Biochemist: The target is a TusE/DsrC/DsvC family sulfur relay protein from Desulforegula conservatrix: MATNVDFQGKTFVVDEDGFLEDFNTYTAEWVDYCKKEEGIETLSDEHWQVINVLQDYYKKNGIAPMVRVLSKLTGFKLKHIYELFPSGPGKGACKMAGLPKPTGCV

The starting binder is an antibody Fv: VH: EVQLVESGGGLVQPGGSLRLSCAASGFRLILYDMNWVRQAPGKGLEWVANIQSLFGDVYYVDSVRGRFTISRDNAKNSLYLQMNSLRAEDTAVYYCAREALGPRVDYDNRFDYWGQGTLVTVSS VL: DIQMTQSPSTLSASVGDRVTITCRASQSINNYLAWYQQKPRKAPKLLIYKASSLESGVPSRFSGSGSGTEFTLTISSLQPDDFATYYCQQTLTVFTTFGGGTKVEIK

The predicted pose of the binder on its target:
């Protein structure tokens, strides 16, 4: 069931778990919203490396990468991805990247 | 510390070939859009080629399309420019340059790190 | 193809002067403009991106402004270290283009 999230003058349509319904509605304000929810004040280069890999993979393949594929592509061990995104690769990284709720990012 | 080091420049005759290398350290090259930029003696900067992060889509300035090939070797963390059918107007210092990261929807193609350059001279 | 026109091509100034360099795009590039400094026989160094954002480690005497087709780089008080050539770059497209450069000479 889709709902709305309003943040900084933008409205985002999200699913029941808070993921963007349509990746094409992703904006910089969505990142600002998600980092506030994660308690991350400033995204590092390593955060952006994960986000960009997720978005590029999704644009190419139509789905999010499996966690071990994400780890291989970024070169980050799963533990480090959890250090970067406390809610994990799915609810943290994939959500912040604007991807729909993934089956593979756990 | 981020570092880019070009090599492979030199003197070559028109119609010849040369391969430039750019060794990257302090970051994983596959995660960034990478560029070659050249500067003819006493002239301005001219963008030459781009290879996109991850899946490696490539783009070239019109004057080199079909003659130059940008590539990378992720195991060696190195960027390459294969230059074929060289012409006098290709004479320049060639720089490799890294694009900065940022949100894809507001992404700008700015170059945050550059190598020292390698001189290519095409002369008979 | 987006052409970038930079003026002046050469500028002479004294230490302490306010220096202004301009860059014009052949079509709107919104705020997707970067400025670089290049000293003789050295690689360019990024100063400003997105027209007005200062790159980390760049002195605050450098500032950028403009949007659309008209952009400026300002050095509020020229220092001896600022002798260099300055280039603008449209960063809107992957087919990125540079201005012709402005050489700043210290009197």
């Amino acid at each position: 069931m889709a709902t709305n999230v309003d943040f900084q003058g933008k409205t985002f349509v999200v699913d029941e778990d808070g993921f963007l319904e349509d990746f094409n509605t992703y904006t910089a304000e969505w990142v600002d919203y998600c980092k506030k929810e994660e308690g991350i004040e400033t995204l590092s280069d390593e955060h952006w490396q994960v986000i960009n890999v997720l978005q590029d993979y999704y644009k190419k393949n139509g789905i999010a990468p499996m966690v071990r594929v994400l780890s291989k592509l970024t070169g980050f061990k799963l533990k480090h991805i959890y250090e970067l995104f406390p809610s994990g690769p799915g609810k943290g990284a994939c959500k912040m990247a604007g991807l729909p709720k993934p089956t593979g990012c756990v | 510390e981020v570092q880019l080091v070009e090599s492979g420049g030199g003197l070559v005759q028109p119609g010849g070939s040369l391969r430039l290398s750019c060794a990257a350290s302090g970051f994983r090259l596959i995660l960034y859009d990478m560029n070659w930029v050249r500067q003819a003696p006493g002239k301005g900067l001219e963008w030459v080629a781009n290879i996109q992060s991850l899946f490696g889509d490539v783009y070239y300035v019109d004057s080199v399309r079909g003659r130059f090939t940008i590539s990378r070797d992720n195991a060696k963390n190195s960027l390459y420019l294969q230059m074929n059918s060289l012409r006098a107007e290709d004479t320049a210092v060639y720089y490799c340059a890294r694009e900065a990261l940022g949100p894809r929807v507001d992404y700008d193609n700015r170059f945050d790190y550059w190598g020292q350059g390698t001189l290519v001279t095409v002369s008979s | 193809d987006i052409q970038m026109t930079q003026s002046p091509s050469t500028l002479s100034a004294s230490v302490g002067d306010r220096v202004t360099i301009t860059c014009r795009a052949s079509q709107s590039i919104n705020n997707y403009l970067a400025w670089y400094q290049q000293k003789p026989r050295k690689a360019p160094k990024l100063l400003i991106y997105k027209a007005s954002s200062l790159e980390s480690g760049v002195p605050s005497r450098f500032s950028g402004s403009g949007s659309g087709t008209e952009f400026t780089l300002t050095i509020s008080s020229l220092q001896p270290d600022d002798f260099a050539t300055y280039y603008c770059q449209q960063t809107l497209t992957v087919f990125t283009t540079f201005g012709g450069g402005t050489k700043v000479e210290i009197k």

Where do they meet?

Structural biologist: On a mostly helical patch including target W48, Q49, N52, V53, D56, L73 and T74, plus Y26 in a loop. Heavy-chain CDRs make the contacts. I label antibody residues HC or LC, numbered sequentially along each chain; unlabelled residues are the target's. Every structure and binding effect here is computed, not measured.

Biochemist: What happens to affinity with HC Y32T?

Structural biologist: Predicted affinity falls. In CDR-H1, HC Y32 hydrogen-bonds to Q49. Threonine is probably too short to reach, though the mutant cannot be placed reliably on the target.

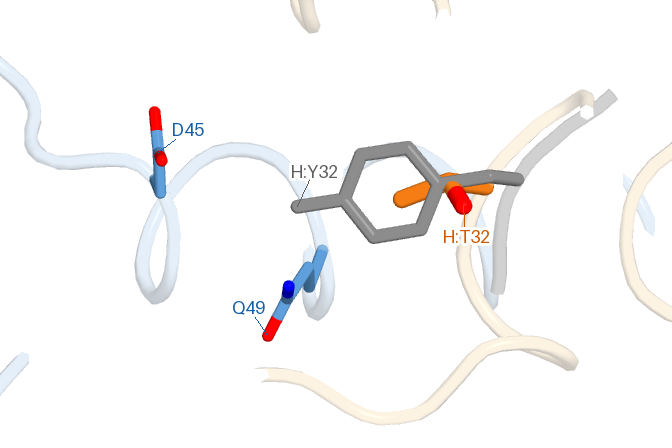
HC Y32T near target D45 and Q49, with the old side chain gray, the new one orange and target residues blue. The close-ups each come from a single predicted structure, whose polar contacts are dashed; some don't hold up in repeat predictions, and the text doesn't count them.

Biochemist: Do HC F55M and HC P103T make a better binder?

Structural biologist: No, a worse one is predicted. HC F55 in CDR-H2 lies against D56, Y57 and K60, and HC P103 in CDR-H3 against W48. Losing either ring could loosen the fit, but the new contacts are uncertain.

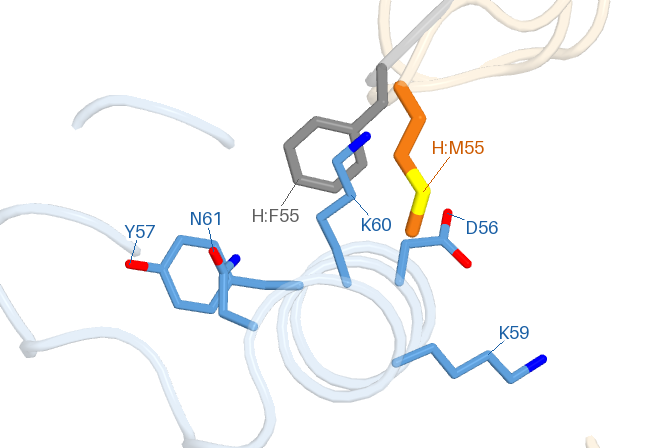
HC F55M, overlaid on the parent's pose, with target D56, Y57 and K60.

Biochemist: Is HC L54F with HC L101T a favorable change?

Structural biologist: No, it is modelled as unfavorable. HC L54 touches V53, and HC L101 rests on W48 and Q49. Phenylalanine may crowd the first spot and threonine underfill the second, though no dependable pose confirms either idea.

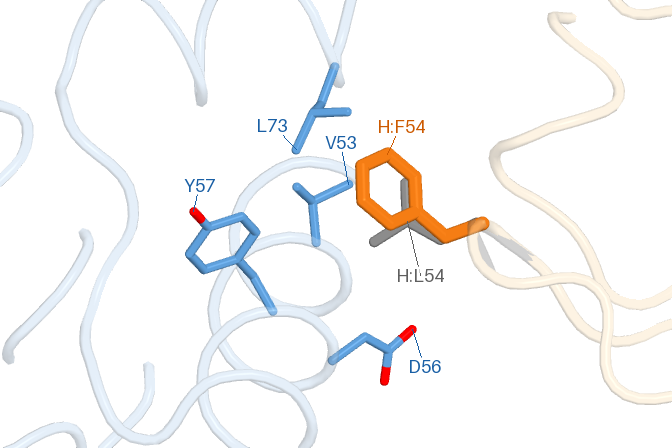
HC L54F, overlaid on the parent's pose, with target V53, D56, Y57 and L73.

Biochemist: With HC R28S, HC G102S and HC R104K, would binding stay the same?

Structural biologist: No, it is expected to decrease. HC R28 hydrogen-bonds to the backbone of L73 and T74, HC G102 grazes W48 and N52, and HC R104 touches N52 and forms a salt bridge with D56. The mutant's placement is unresolved, but neither serine nor lysine reproduces arginine's spread of hydrogen-bond donors.

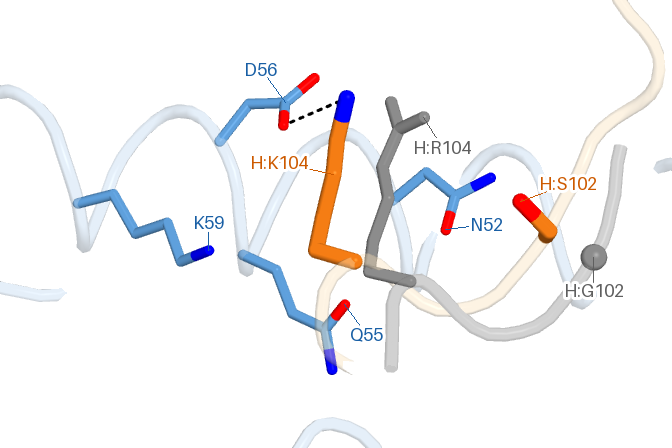
HC R104K and HC G102S with target N52, Q55 and D56.

Biochemist: Is binding preserved, improved or reduced after HC R28Y, HC F55L and HC P103V?

Structural biologist: Reduced, by prediction. These replace the arginine bonding to L73 and T74, the aromatic ring against Y57 and the proline against W48. With no trustworthy pose, I cannot apportion the loss.

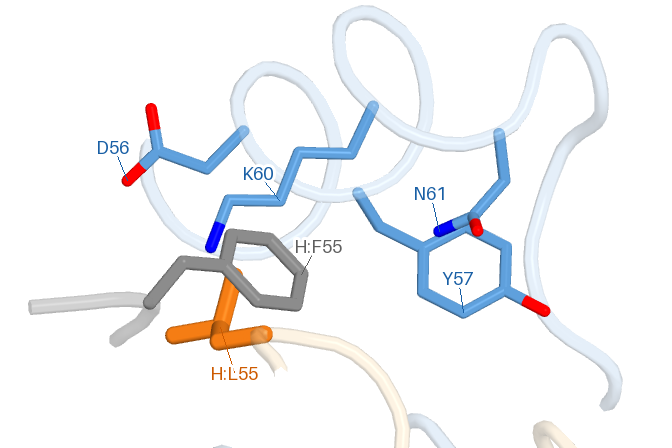
HC F55L with target D56, Y57 and K60.

Biochemist: How does affinity respond to HC F55N and HC R104S?

Structural biologist: Computed affinity falls, so the starting design remains the parent sequence. Small polar side chains plausibly give up both the packing against Y57 and K60 and the charge pairing with D56, although the mutant's geometry is uncertain.

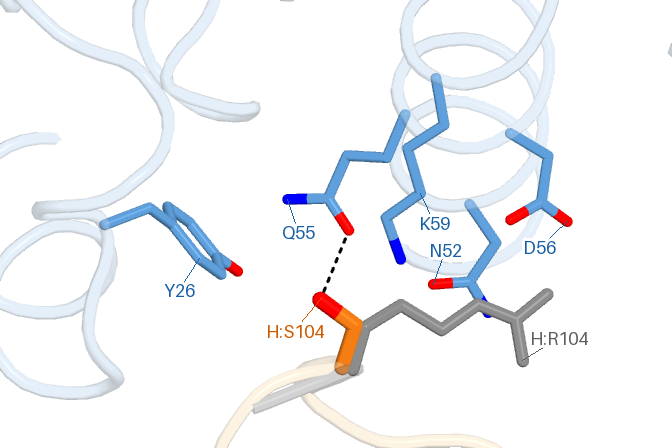
HC R104S with target Y26, N52 and D56.

Biochemist: Do HC Y107K and LC S53T improve the binder?

Structural biologist: Yes, they are predicted to, and this mutant becomes the parent sequence. Neither position, in CDR-H3 and CDR-L2 respectively, touches the target consistently before or after, so contacts do not explain the gain.

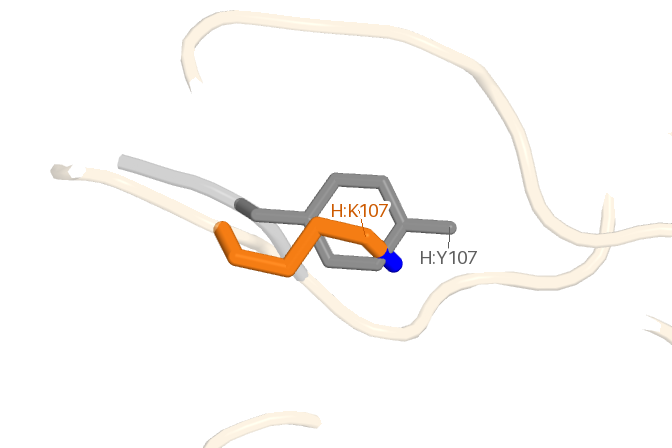
HC Y107K, with no target residue close enough to draw.

Biochemist: Is HC N109H favorable for binding?

Structural biologist: Yes, favorable in the model, and it is carried forward. Neither side chain makes a lasting target contact, but the HC G102 backbone gains a hydrogen bond to N52. Histidine may act indirectly, by adjusting the shape of CDR-H3.

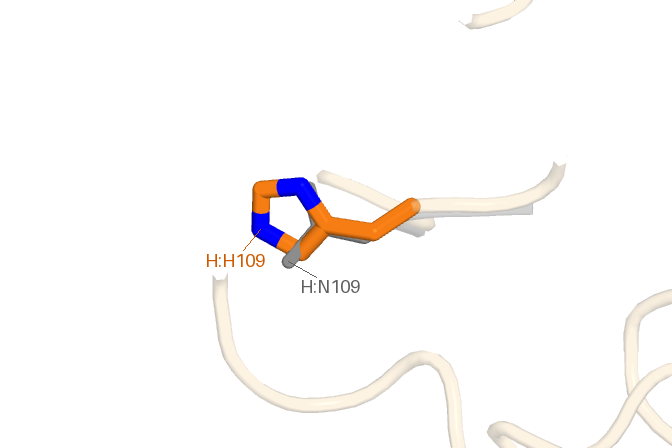
HC N109H, with no target residue within drawing range.

Biochemist: If HC D33P, HC S53A and HC E99T were the only differences from the parent sequence, would binding be unchanged?

Structural biologist: No, predicted binding would increase greatly, and all three join the parent sequence. HC positions 33 and 99 have no stable target contact before or after, while HC A53 only brushes D56, where serine made a hydrogen bond. HC P103 gains a backbone hydrogen bond to Y26 and contact with A28, and HC Y32 settles against Q49. Meanwhile, HC L54 loses its packing with D56, HC L101 with D45, and HC R104 with N52.

Removing two acidic side chains may ease the approach to a surface bearing D45 and D56, or the loops may simply sit better. No single mutation can take the credit.

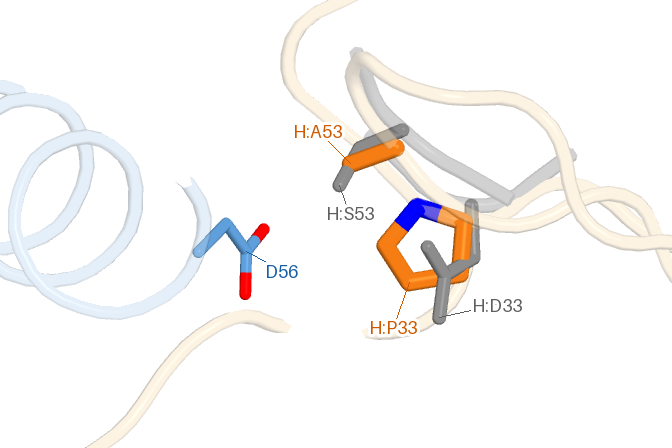
HC S53A and HC D33P with target D56.

Biochemist: Do HC L31I and HC G102D preserve, improve or reduce binding?

Structural biologist: They sharply reduce modelled binding. HC I31 keeps Q49 and T74 and adds V53, but HC D102 lacks glycine's backbone bond to N52. HC L101 also leaves W48, and HC P103 leaves A28. Aspartate's bulk or charge may displace the loop.

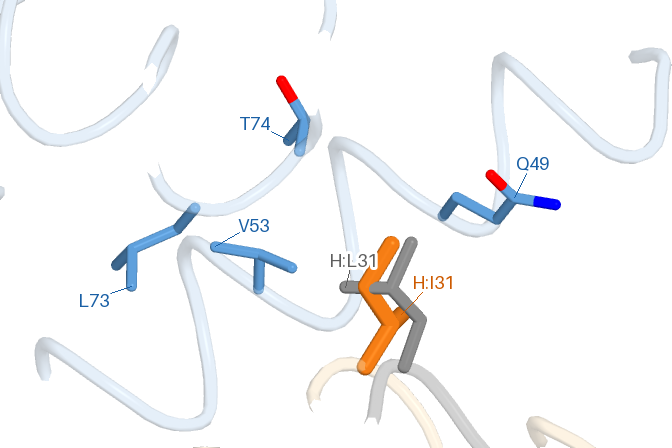
HC L31I with target Q49, V53 and T74.

Biochemist: What happens to affinity with HC L31I, HC F55L and HC P103L?

Structural biologist: Predicted affinity falls steeply. HC I31 again adds V53, but HC L55 retains only K60, giving up D56 and Y57. HC L103 lies along Y26, T27 and A28, loses W48 and switches its backbone bond from Y26 to Q55. The new contacts apparently cannot replace the fit of the original rings.

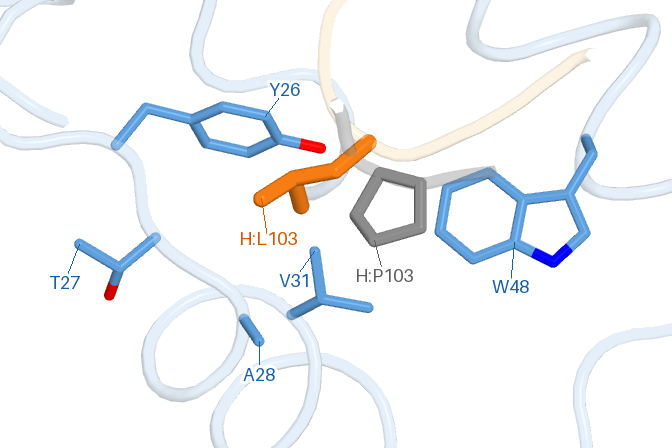
HC P103L with target Y26, T27, A28 and W48.

Biochemist: Is the binder better with HC R28E and HC L54T?

Structural biologist: No, it is computed to be worse. HC E28 loses the bonds to L73 and T74, as expected of a side chain that cannot donate hydrogen bonds to backbone carbonyls. HC T54 trades V53 for contact with L73 and a hydrogen bond to D56, which seemingly does not compensate.

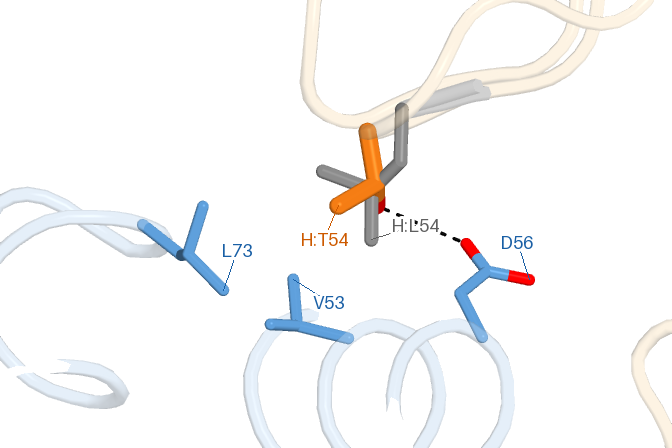
HC L54T with target V53, D56 and L73.

Biochemist: Would you call HC Y32I with HC G102L favorable?

Structural biologist: No, the prediction is strongly unfavorable. The hydrogen bonds from HC Y32 to Q49 and HC G102 to N52 both give way to glancing contacts. Isoleucine has no hydroxyl, and leucine may crowd the space glycine leaves open. A salt bridge appears between HC R98 and D45 without rescuing the mutant.

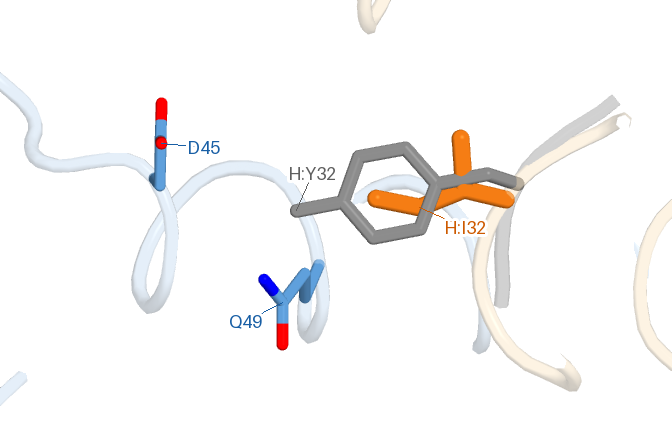
HC Y32I with target D45 and Q49.

Biochemist: Would binding hold steady with just HC R28K and HC G102T?

Structural biologist: No, it is expected to decrease greatly. HC K28 keeps the charge but only skims K72 through G75, without arginine's backbone bonds. HC T102 loses the bond to N52 and merely grazes W48, while HC P103 slips off A28. Hydrogen-bond geometry may matter at both mutated positions.

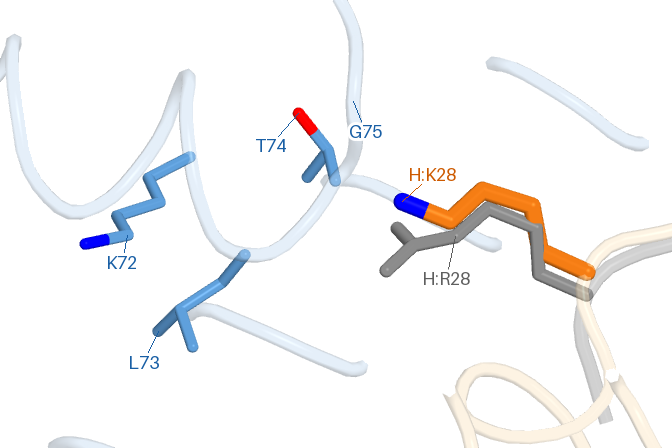
HC R28K with target K72, L73, T74 and G75.

Biochemist: After HC Y32W and HC L101F, is binding preserved, improved or reduced?

Structural biologist: Much reduced, in the model. HC F101 keeps W48 and Q49 and adds N52, but HC W32 loses tyrosine's hold on Q49 and finds no stable substitute. Larger rings may fit poorly where both positions converge on Q49.

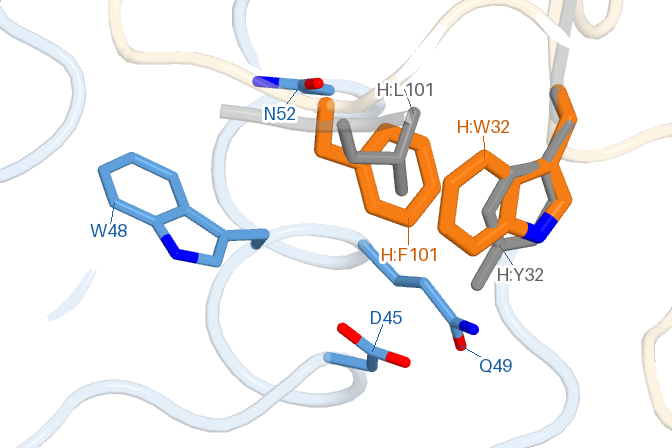
HC L101F and HC Y32W with target D45, W48, Q49 and N52.

Biochemist: What do HC T99E, HC K107N and LC T93S do to affinity?

Structural biologist: Predicted affinity drops sharply. None of these CDR-H3 and CDR-L3 positions steadily contacts the target in either form, so contacts offer no explanation. Restoring glutamate and removing lysine makes the binder more negative, which would fit the idea of repulsion from D45 and D56.

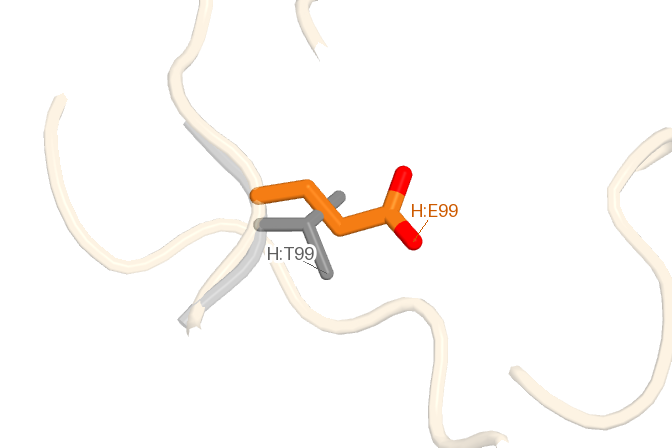
HC T99E, with no target residue near enough to show.

Biochemist: Which design comes out best overall?

Structural biologist: The one carrying HC D33P, HC S53A, HC E99T, HC Y107K, HC N109H and LC S53T. It is predicted to bind far better than the start, with a confidently modelled interface.

Its sequence is: VH: EVQLVESGGGLVQPGGSLRLSCAASGFRLILYPMNWVRQAPGKGLEWVANIQALFGDVYYVDSVRGRFTISRDNAKNSLYLQMNSLRAEDTAVYYCARTALGPRVDKDHRFDYWGQGTLVTVSS VL: DIQMTQSPSTLSASVGDRVTITCRASQSINNYLAWYQQKPRKAPKLLIYKASTLESGVPSRFSGSGSGTEFTLTISSLQPDDFATYYCQQTLTVFTTFGGGTKVEIK

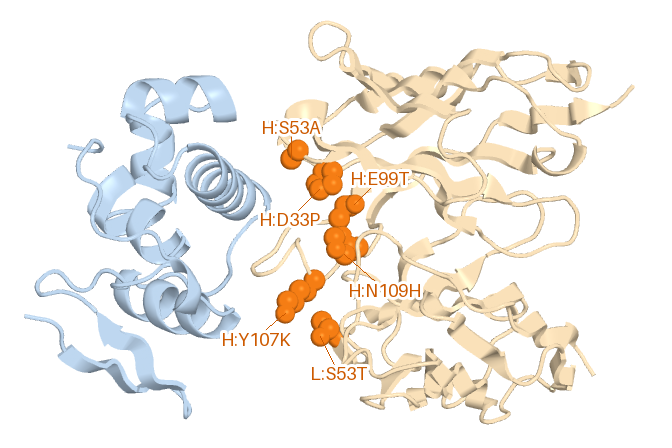
The final complex, with the target pale blue, the binder pale orange and side chains that differ from the start as orange spheres.

Biochemist: So what does this target want from a binder?

Structural biologist: In CDR-H1, the predictions favor precise hydrogen bonding: HC R28 to the backbone of L73 and T74, and HC Y32 to Q49, with HC L31 against Q49 and T74. In CDR-H2, they favor aliphatic HC L54 on V53 and aromatic HC F55 across D56, Y57 and K60.

In CDR-H3, they favor a compact, mostly nonpolar stretch. HC L101 covers W48 and Q49, tiny HC G102 brings its backbone to N52, and HC P103 rests on A28 and W48 while its backbone bonds to Y26. HC R104 ends up against Y26, so its initial salt bridge appears dispensable.

The predicted gains come mostly from positions outside direct contact, in mutants that either add HC H109 or make the binder less negative. The predictions disfavor reversing that charge shift, adding a side chain at HC G102, or replacing the main contact residues, even with similar ones. Most of those mutations come in combinations, so the overall pattern is firmer than the verdict on any single position.